Changing an antibody against ribosomal protein bS20

Target, small ribosomal subunit protein bS20 from Planctomycetota: MPHRASAKKRLRQDQKRRFRNKSVKSRLRTEENKLNRMVERGDVEAAAVQSRLLTKLLQQAAAGGVVHANRVARKQGQIDRCLDTLAKPRAS

Starting antibody Fv: VH: EVQLLESGGGLVQPGGSLRLSCAASGFEFEDFFIAWVRQAPGKGLEWVSRIQPFMDYKHYADSVKGRFTISRDNSKNTLYLQMNSLRAEDTAVYYCAGYDLQDTVKKKRSYTGGLDHWGQGTLVTVSS VL: DIQMTQSPSSLSASVGDRVTITCRASQSIDDELAWYQQKPGKAPKLLIYKASNLHTGVPSRFSGSGSGTEFSLTISGLQPDDFATYYCQQNYDTPWTFGQGTKVEIK

This is the structural model for those sequences.
Amino acid sequence: MPHRASAKKRLRQDQKRRFRNKSVKSRLRTEENKLNRMVERGDVEAAAVQSRLLTKLLQQAAAGGVVHANRVARKQGQIDRCLDTLAKPRAS
Amino acid sequence: EVQLLESGGGLVQPGGSLRLSCAASGFEFEDFFIAWVRQAPGKGLEWVSRIQPFMDYKHYADSVKGRFTISRDNSKNTLYLQMNSLRAEDTAVYYCAGYDLQDTVKKKRSYTGGLDHWGQGTLVTVSS
Amino acid sequence: DIQMTQSPSSLSASVGDRVTITCRASQSIDDELAWYQQKPGKAPKLLIYKASNLHTGVPSRFSGSGSGTEFSLTISGLQPDDFATYYCQQNYDTPWTFGQGTKVEIK
């Protein structure tokens, strides 16, 4: 019954990987929502701190293969533009 | 000056579809909070959907989830509302509305949260 | 969802009167409340943002107050141009919600 044992091991490993990836994606969504709320309220200092955390988590997720590097690069560009816009003074 | 102009309203049968557009000018569209707000004849205001600046997070009223899709094209300064599976209760004037970043007292910029720019509205009638 | 309840639903008043409209939130929304004026056939206009800040161009006879769950809009010295329907709106959390409206009519 070697095929049955190998198939059962493969299934268990796939389920474990799927759960870990879902947990990483759930954490990313949670921290991203926090950043969005800080931006919405105009809390520039808190948003800057939260953006550094989100950037770290995005890079870790890309390194672990949970999200594609292109998606991470696009999200980072959005975060950078957001913070740059919030931090710049307007003309008097 | 900021200008918002809705289009795409009209008469449609129940179960049908319409796509509303909101053309925007006079501001940096990417950093603009923009939303759809509707008003049924003789009724109050109802928020329908919004899209956040920069990261484009989308939110919907429960009454339209799964049927309506908000989107925007920053290169065309245009907001869209794709409305599918329309019902009689979706009959309303649909407004495009929003606000951008504004300077505050201490030279900081923030979103005020007040919808200070509104289009004139476009009428959607869902009737047999 | 945060429910917004306005009171009264309608009122009749004369030019020169002081009127007060209240808005109650089902949970704390800090100061994240806006007031709008709407005339028949027109889009709403912003009056007050963040509970008490007068929007540019709005006459000083309009004022807003409150925080947490209870808010008010006051018109001191009502003018003919002020006969309209008024809405409060919370932008603390999605879904954004409006009060049901208060119609201010000429007596």
């Amino acid at each position: 019954m070697p095929h049955r044992a190998s198939a059962k091991k493969r299934l268990r490993q796939d389920q474990k990987r799927r759960f870990r990836n879902k947990s990483v994606k759930s954490r990313l969504r949670t921290e991203e929502n926090k950043l969005n709320r800080m931006v919405e309220r105009g809390d520039v200092e808190a948003a800057a701190v939260q953006s550094r955390l989100l950037t770290k988590l995005l890079q870790q997720a890309a390194a672990g293969g949970v999200v594609h590097a292109n998606r991470v690069a696009r999200k980072q560009g959005q975060i950078d533009r957001c913070l740059d816009t919030l931090a710049k003074p307007r003309a008097s | 000056e900021v200008q918002l102009l809705e289009s795409g309203g009209g008469l449609v049968q129940p179960g049908g579809s319409l796509r509303l557009s909101c053309a925007a000018s006079g501001f940096e569209f990417e950093d603009f909070f923009i939303a759809w707000v509707r008003q049924a004849p003789g009724k109050g205001l109802e928020w329908v959907s919004r899209i956040q600046p920069f990261m484009d997070y989308k939110h919907y009223a429960d009454s339209v989830k799964g049927r309506f899709t908000i989107s925007r094209d920053n290169s065309k300064n245009t907001l869209y509302l794709q409305m599918n599976s329309l019902r009689a209760e979706d009959t309303a004037v649909y407004y495009c509305a929003g606000y951008d970043l504004q300077d505050t007292v201490k030279k900081k910029r923030s979103y005020t949260g007040g919808l200070d720019h509104w289009g004139q509205g476009t009428l959607v009638t869902v009737s047999s | 969802d945060i429910q917004m309840t306005q009171s009264p639903s309608s009122l009749s008043a004369s030019v020169g009167d002081r009127v007060t409209i209240t808005c109650r939130a089902s949970q704390s929304i800090d100061d994240e409340l806006a007031w709008y004026q709407q005339k028949p056939g027109k889009a709403p206009k912003l009056l007050i943002y963040k509970a008490s800040n007068l929007h540019t161009g709005v006459p000083s006879r309009f004022s807003g107050s409150g925080s947490g769950t209870e808010f008010s809009l006051t018109i001191s010295g009502l003018q003919p141009d002020d006969f309209a329907t008024y809405y409060c709106q919370q932008n603390y959390d999605t879904p954004w919600t409006f009060g049901q409206g208060t119609k201010v009519e000429i007596k």

The site is mostly helical, spanning target residues Glu32 to Gly42 and Lys75 to Arg90. Binder residues are marked HC (heavy chain) or LC (light chain) and numbered sequentially along each chain; unmarked residues are the target's. Initially, HC CDR-H2 lies against both stretches, HC CDR-H3 reaches from Val39 to Arg90, and acidic LC residues pair with Arg37 and Arg41. All structures and binding effects here are computed estimates that experiments would have to confirm.

Would HC Tyr57Thr be preferred over the starting design? Yes, it is predicted to bind better. In CDR-H2, the tyrosine packs against Asn33, whereas threonine hydrogen-bonds to Glu32 and Asn36. A short hydroxyl side chain seems to suit this polar helix face, and the change is carried forward.

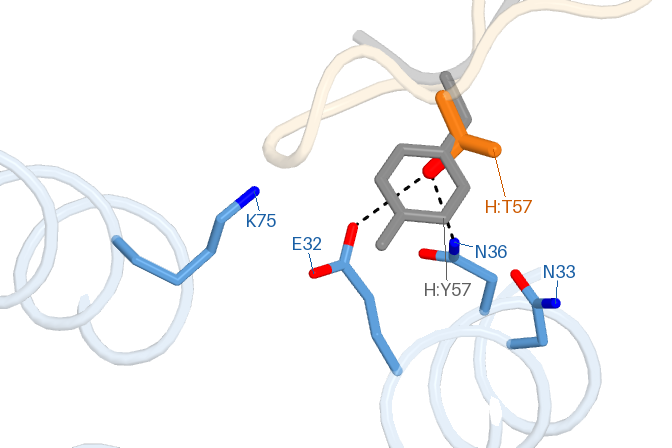
HC Tyr57Thr near target Glu32, Asn33, Asn36 and Lys75, with the old side chain gray, the new one orange and target residues blue. Only one of the repeated predictions is pictured each time, with dashes for its possible hydrogen bonds; some don't hold up in repeat predictions, and the text doesn't count them.

What does HC Gly113Ala do to the interaction? Nothing notable; predicted binding holds. Neither residue makes steady target contact from this CDR-H3 position, which may explain the tolerance, although the pose shifts. The glycine stays.

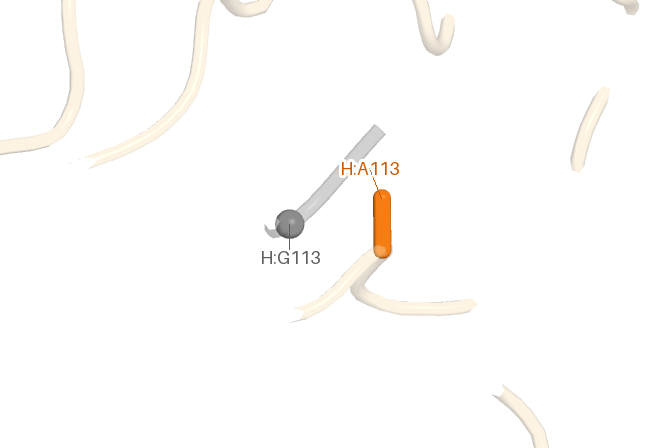
HC Gly113Ala, with no target residue close enough to draw.

Is HC Arg50His a downgrade from the best design so far? Yes, a predicted downgrade, and it is set aside. In CDR-H2, a salt bridge to Glu40 becomes a hydrogen bond from the shorter, largely neutral histidine. The pose shifts and HC Thr57 loses its bond to Asn36; either loss could contribute.

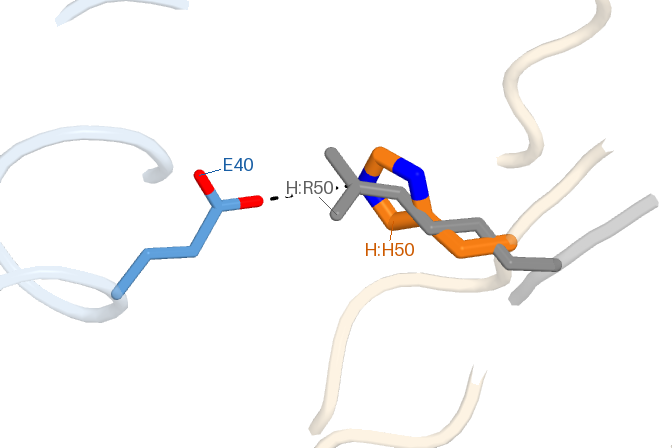
HC Arg50His beside target Glu40.

Do HC Arg50His, His59Tyr and Asp100Ser together leave affinity intact? No, predicted affinity actually increases, and all three are kept. HC His50 again trades the Glu40 salt bridge for a hydrogen bond. HC Tyr59 in CDR-H2, replacing a histidine without steady contact, packs on Asn33 and hydrogen-bonds to Asn33 and Asn36. HC position 100 in CDR-H3 makes no steady contact either way. Since the histidine substitution hurts alone, its companions apparently compensate, plausibly through the tyrosine's reach, though neither is tested separately.

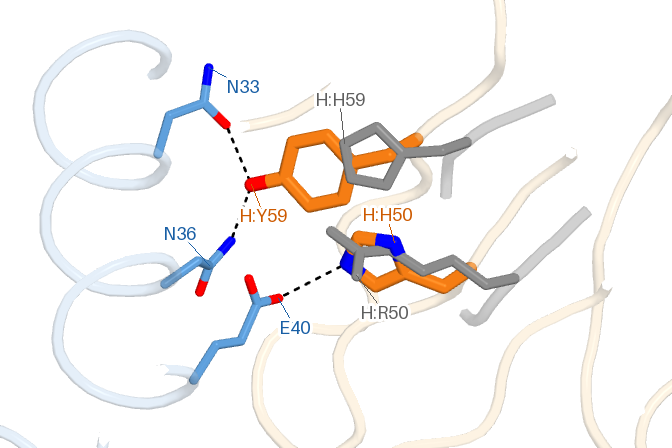
HC His59Tyr and Arg50His with target Asn33, Asn36 and Glu40.

Does HC Asp103Asn gain or lose affinity against the best design so far? Neither; predicted affinity is conserved. The CDR-H3 aspartate has no steady contact, while asparagine forms a backbone-to-backbone hydrogen bond with Arg90. That bond brings no evident benefit, and the change is not adopted.

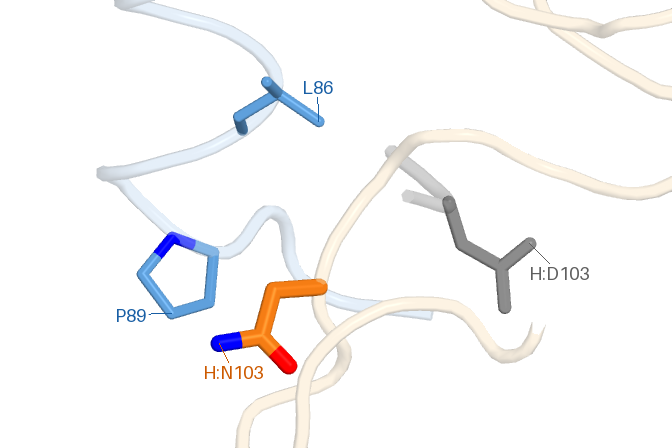
HC Asp103Asn near target Leu86 and Pro89, with the old binder overlaid on the new pose.

HC Tyr59Lys, Tyr99Met, Arg109Leu and Tyr111Trp: keep or toss? Toss; predicted binding worsens greatly. The lysine only grazes Asn33, giving up both asparagine hydrogen bonds. In CDR-H3, the methionine loses a bond to the Glu40 backbone, and the tryptophan packs on Val39, Glu40 and Leu86 without the tyrosine's bonds to the Glu40 and Arg41 backbone. The leucine removes a positive charge near Arg90 and packs there and on Thr85. The pose shifts, and added packing seemingly cannot replace the lost hydrogen bonds.

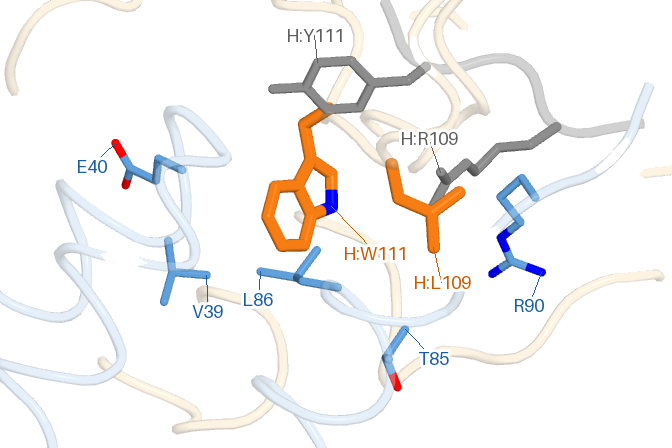
HC Tyr111Trp and Arg109Leu with target Val39, Glu40, Thr85, Leu86 and Arg90, the old binder overlaid on the new pose.

Would HC Asp31Glu, Phe54Tyr, Tyr59His and Tyr111Val be preferred over the best design so far? No, that design is predicted to bind far better and stays. The CDR-H1 glutamate swaps a Thr85 hydrogen bond for an Arg90 salt bridge, and HC Tyr54 in CDR-H2 bonds to Gln78 and Thr85. However, the histidine scarcely reaches Asn33 and the valine retains only Gly42 packing. Losing both original tyrosines probably outweighs the gains in this shifted pose.

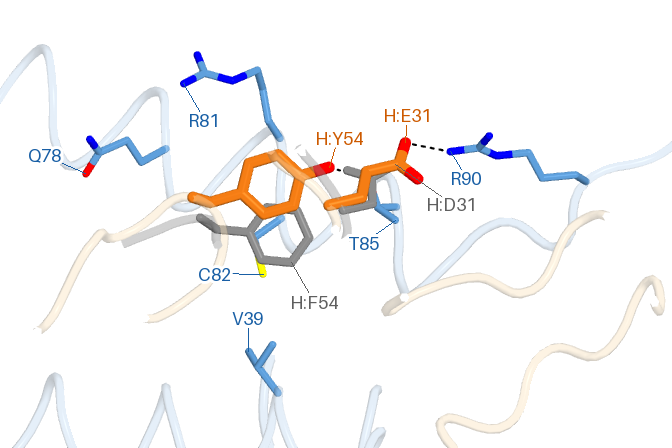
HC Phe54Tyr and Asp31Glu with target Gln78, Arg81, Cys82, Thr85 and Arg90.

What do HC Gln52Met, Met55Lys and Tyr99His, with LC Glu32Val, do to the interaction? They loosen it greatly in the prediction and are dropped. HC Met55 in CDR-H2 nestles among Glu32, Asn36, Lys75, Gln78 and Ile79; as the pose shifts, its lysine replacement lies against Asp84 and Thr85 instead. A charge may fit poorly between the helices. HC position 52 loses its Asn36 packing and HC position 99 its Glu40 backbone bond, while the CDR-L1 valine still packs on Arg41.

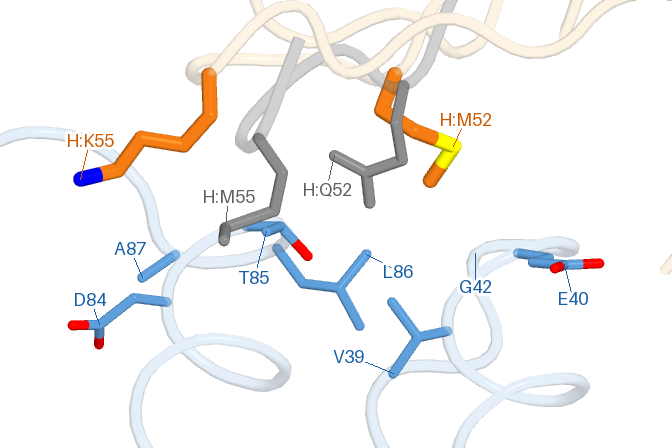
HC Met55Lys and Gln52Met with target Val39, Glu40, Asp84, Thr85 and Leu86, the old binder overlaid on the new pose.

Is the design with HC Phe54Trp, Asp56Tyr, Thr57Arg and Arg109Tyr a downgrade? Yes, a large predicted one, so it is discarded. The original residues provide packing around Cys82, hydrogen bonds to Gln78, Glu32 and Asn36, and contact with Arg90. Three bulkier side chains might crowd CDR-H2, but no reliable pose emerges, so contacts cannot explain the result.

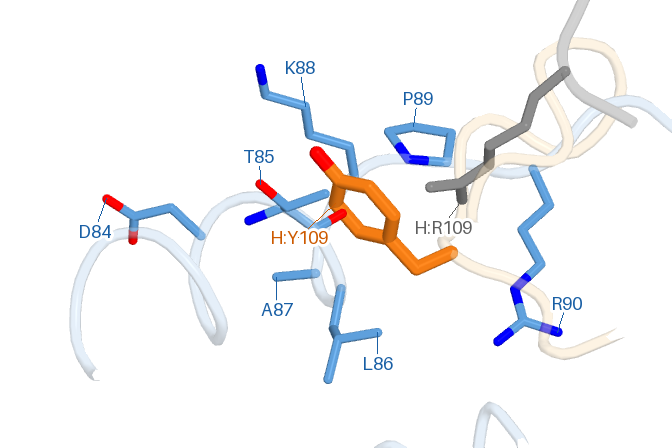
HC Arg109Tyr near target Asp84 through Arg90, with the variant overlaid on the earlier design's pose.

Do HC His50Arg, Phe54His and Tyr111Asn, with LC Asn91Thr, leave affinity intact? No, predicted affinity drops, and none is kept. The arginine restores the Glu40 salt bridge, and the histidine bonds to Thr85 but leaves Val39. The new asparagine only brushes Glu40 and Arg41, while the CDR-L3 threonine loses a faint Arg41 contact. With the pose shifted, LC Lys50 and LC Tyr92 also lose contacts with Arg41, a likely cost.

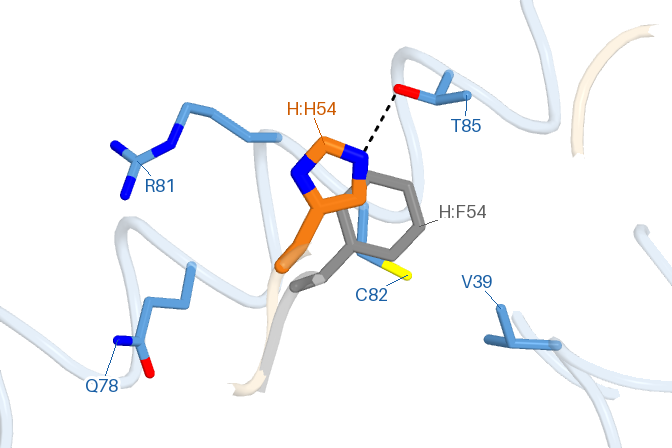
HC Phe54His among target Val39, Gln78, Arg81, Cys82 and Thr85.

Does the design with HC Gln102Glu, Arg109Glu and Tyr111Leu gain or lose affinity? It loses a great deal of predicted affinity and is set aside. In CDR-H3, HC Glu102 adds a salt bridge to existing Lys88 packing, but HC Glu109 and HC Leu111 make no steady contact. The pose shifts and LC contacts with Arg41 slip again. Matching the target loop's positive charge appears insufficient.

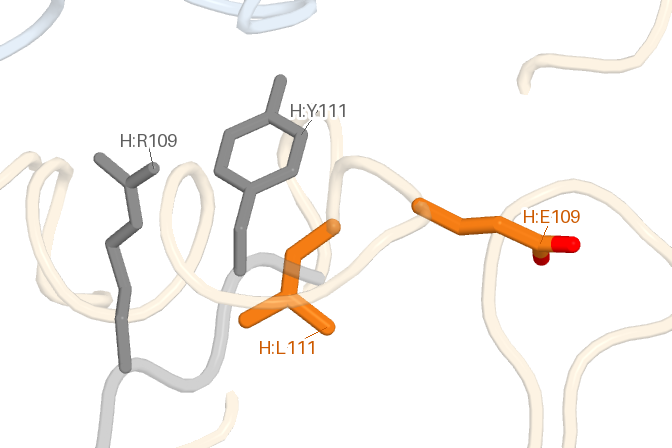
HC Tyr111Leu and Arg109Glu, the old binder overlaid on the new pose, with no target residue close enough to draw.

HC Phe33Leu, His50Tyr, Phe54Tyr and Tyr59Arg: keep or toss? Toss; modelled binding is much worse. The CDR-H1 leucine still packs on Glu40, and HC Tyr50 still bonds to it. HC Tyr54 loses packing on Val39 and Arg81, and the arginine keeps only the Asn33 hydrogen bond. HC Tyr111 is untouched, so these replacements can be costly in their own right, though the blame cannot be divided.

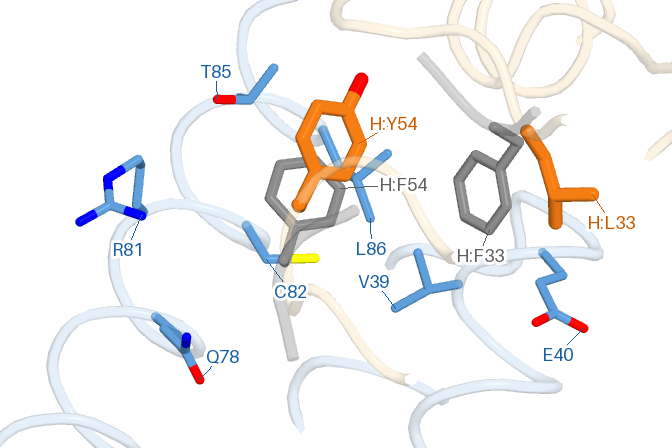
HC Phe54Tyr and Phe33Leu with target Val39, Glu40, Arg81, Cys82 and Thr85.

Would HC Asp56Asn, Leu101Lys and Tyr111Ser, with LC Asn91Leu, be preferred? No, the best design so far is predicted to bind far better and stays. The changes affect a Gln78 hydrogen bond, light contact with Val39 and Leu86, and the grip around Arg41. Serine is probably too short to replace the tyrosine, but without a trustworthy pose the cause remains uncertain.

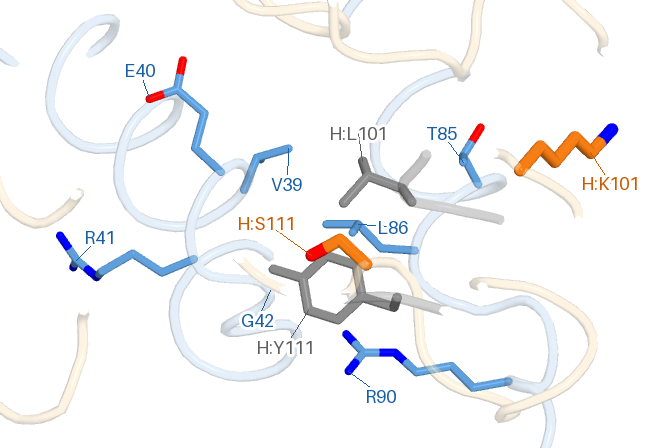
HC Tyr111Ser and Leu101Lys near target Val39 through Gly42 and Leu86, with the variant overlaid on the earlier design's pose.

What does HC Tyr111Asp do to the interaction? It is predicted to loosen it greatly and is dropped. Tyrosine bonds to the backbone of Glu40 and Arg41 and packs on Arg41 and Gly42; aspartate merely grazes Arg41. The pose shifts and LC Tyr92 loses its Arg41 packing. This lone change suggests that the ring and hydroxyl serve the helix end better than a short negative side chain.

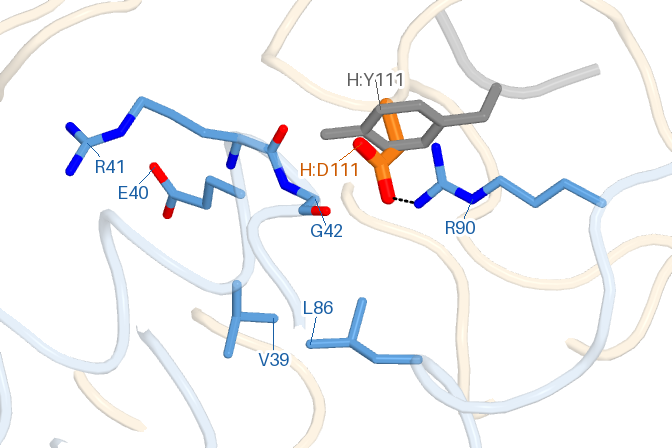
HC Tyr111Asp near target Val39 through Gly42, with the old binder overlaid on the new pose.

Is the design with HC Phe54Ala, Gln102Arg, Asp103Asn and Gly113Ala a downgrade? No, a predicted upgrade, and all four are kept. HC Ala54 retains packing on Arg81 and Cys82 but releases Val39 and Thr85. Despite the like charge of Lys88, HC Arg102 extends its packing to Pro89 and Arg90 and adds a backbone hydrogen bond to Arg90. HC Asn103 pairs backbones with Lys88 and Arg90, while HC Ala113 barely contacts the target. Those two changes are neutral individually, pointing toward the other pair or the combination.

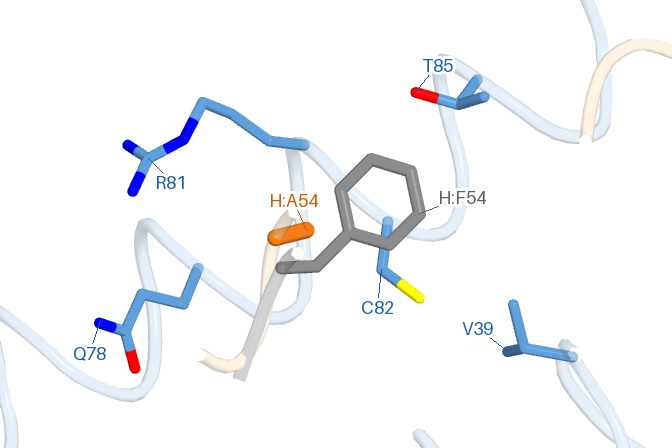
HC Phe54Ala among target Val39, Gln78, Arg81, Cys82 and Thr85.

This is the best design overall, with a confidently modelled interface and far better predicted binding than the start: VH: EVQLLESGGGLVQPGGSLRLSCAASGFEFEDFFIAWVRQAPGKGLEWVSHIQPAMDTKYYADSVKGRFTISRDNSKNTLYLQMNSLRAEDTAVYYCAGYSLRNTVKKKRSYTAGLDHWGQGTLVTVSS VL: DIQMTQSPSSLSASVGDRVTITCRASQSIDDELAWYQQKPGKAPKLLIYKASNLHTGVPSRFSGSGSGTEFSLTISGLQPDDFATYYCQQNYDTPWTFGQGTKVEIK

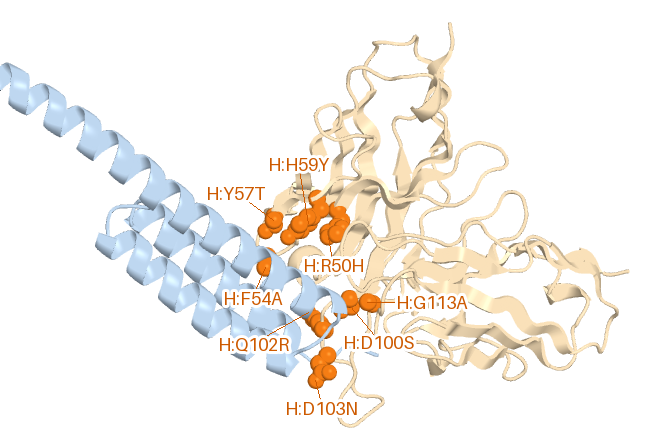
The final complex, with the target pale blue, the binder pale orange and side chains that differ from the start as orange spheres.

The predictions favor hydroxyl side chains at HC Thr57 and HC Tyr59, facing Glu32, Asn33 and Asn36, with flexible, nonpolar HC Met55 between the helices. Glu40 takes packing from HC Phe33 and hydrogen bonds from HC His50 and HC Tyr99, while LC Glu32, LC Lys50 and LC Tyr92 surround Arg41. Alanine suffices at HC position 54, at least alongside HC Arg102 and HC Asn103, which hold the target loop through packing and backbone bonds.

The predictions also favor keeping HC Tyr111: it is not among the final design's main contacts, yet every design replacing it fares worse. On evidence from combined changes, avoid replacing HC Tyr59, charging HC position 55 or crowding CDR-H2, and do not expect a new salt bridge to repay lost hydrogen bonds and packing.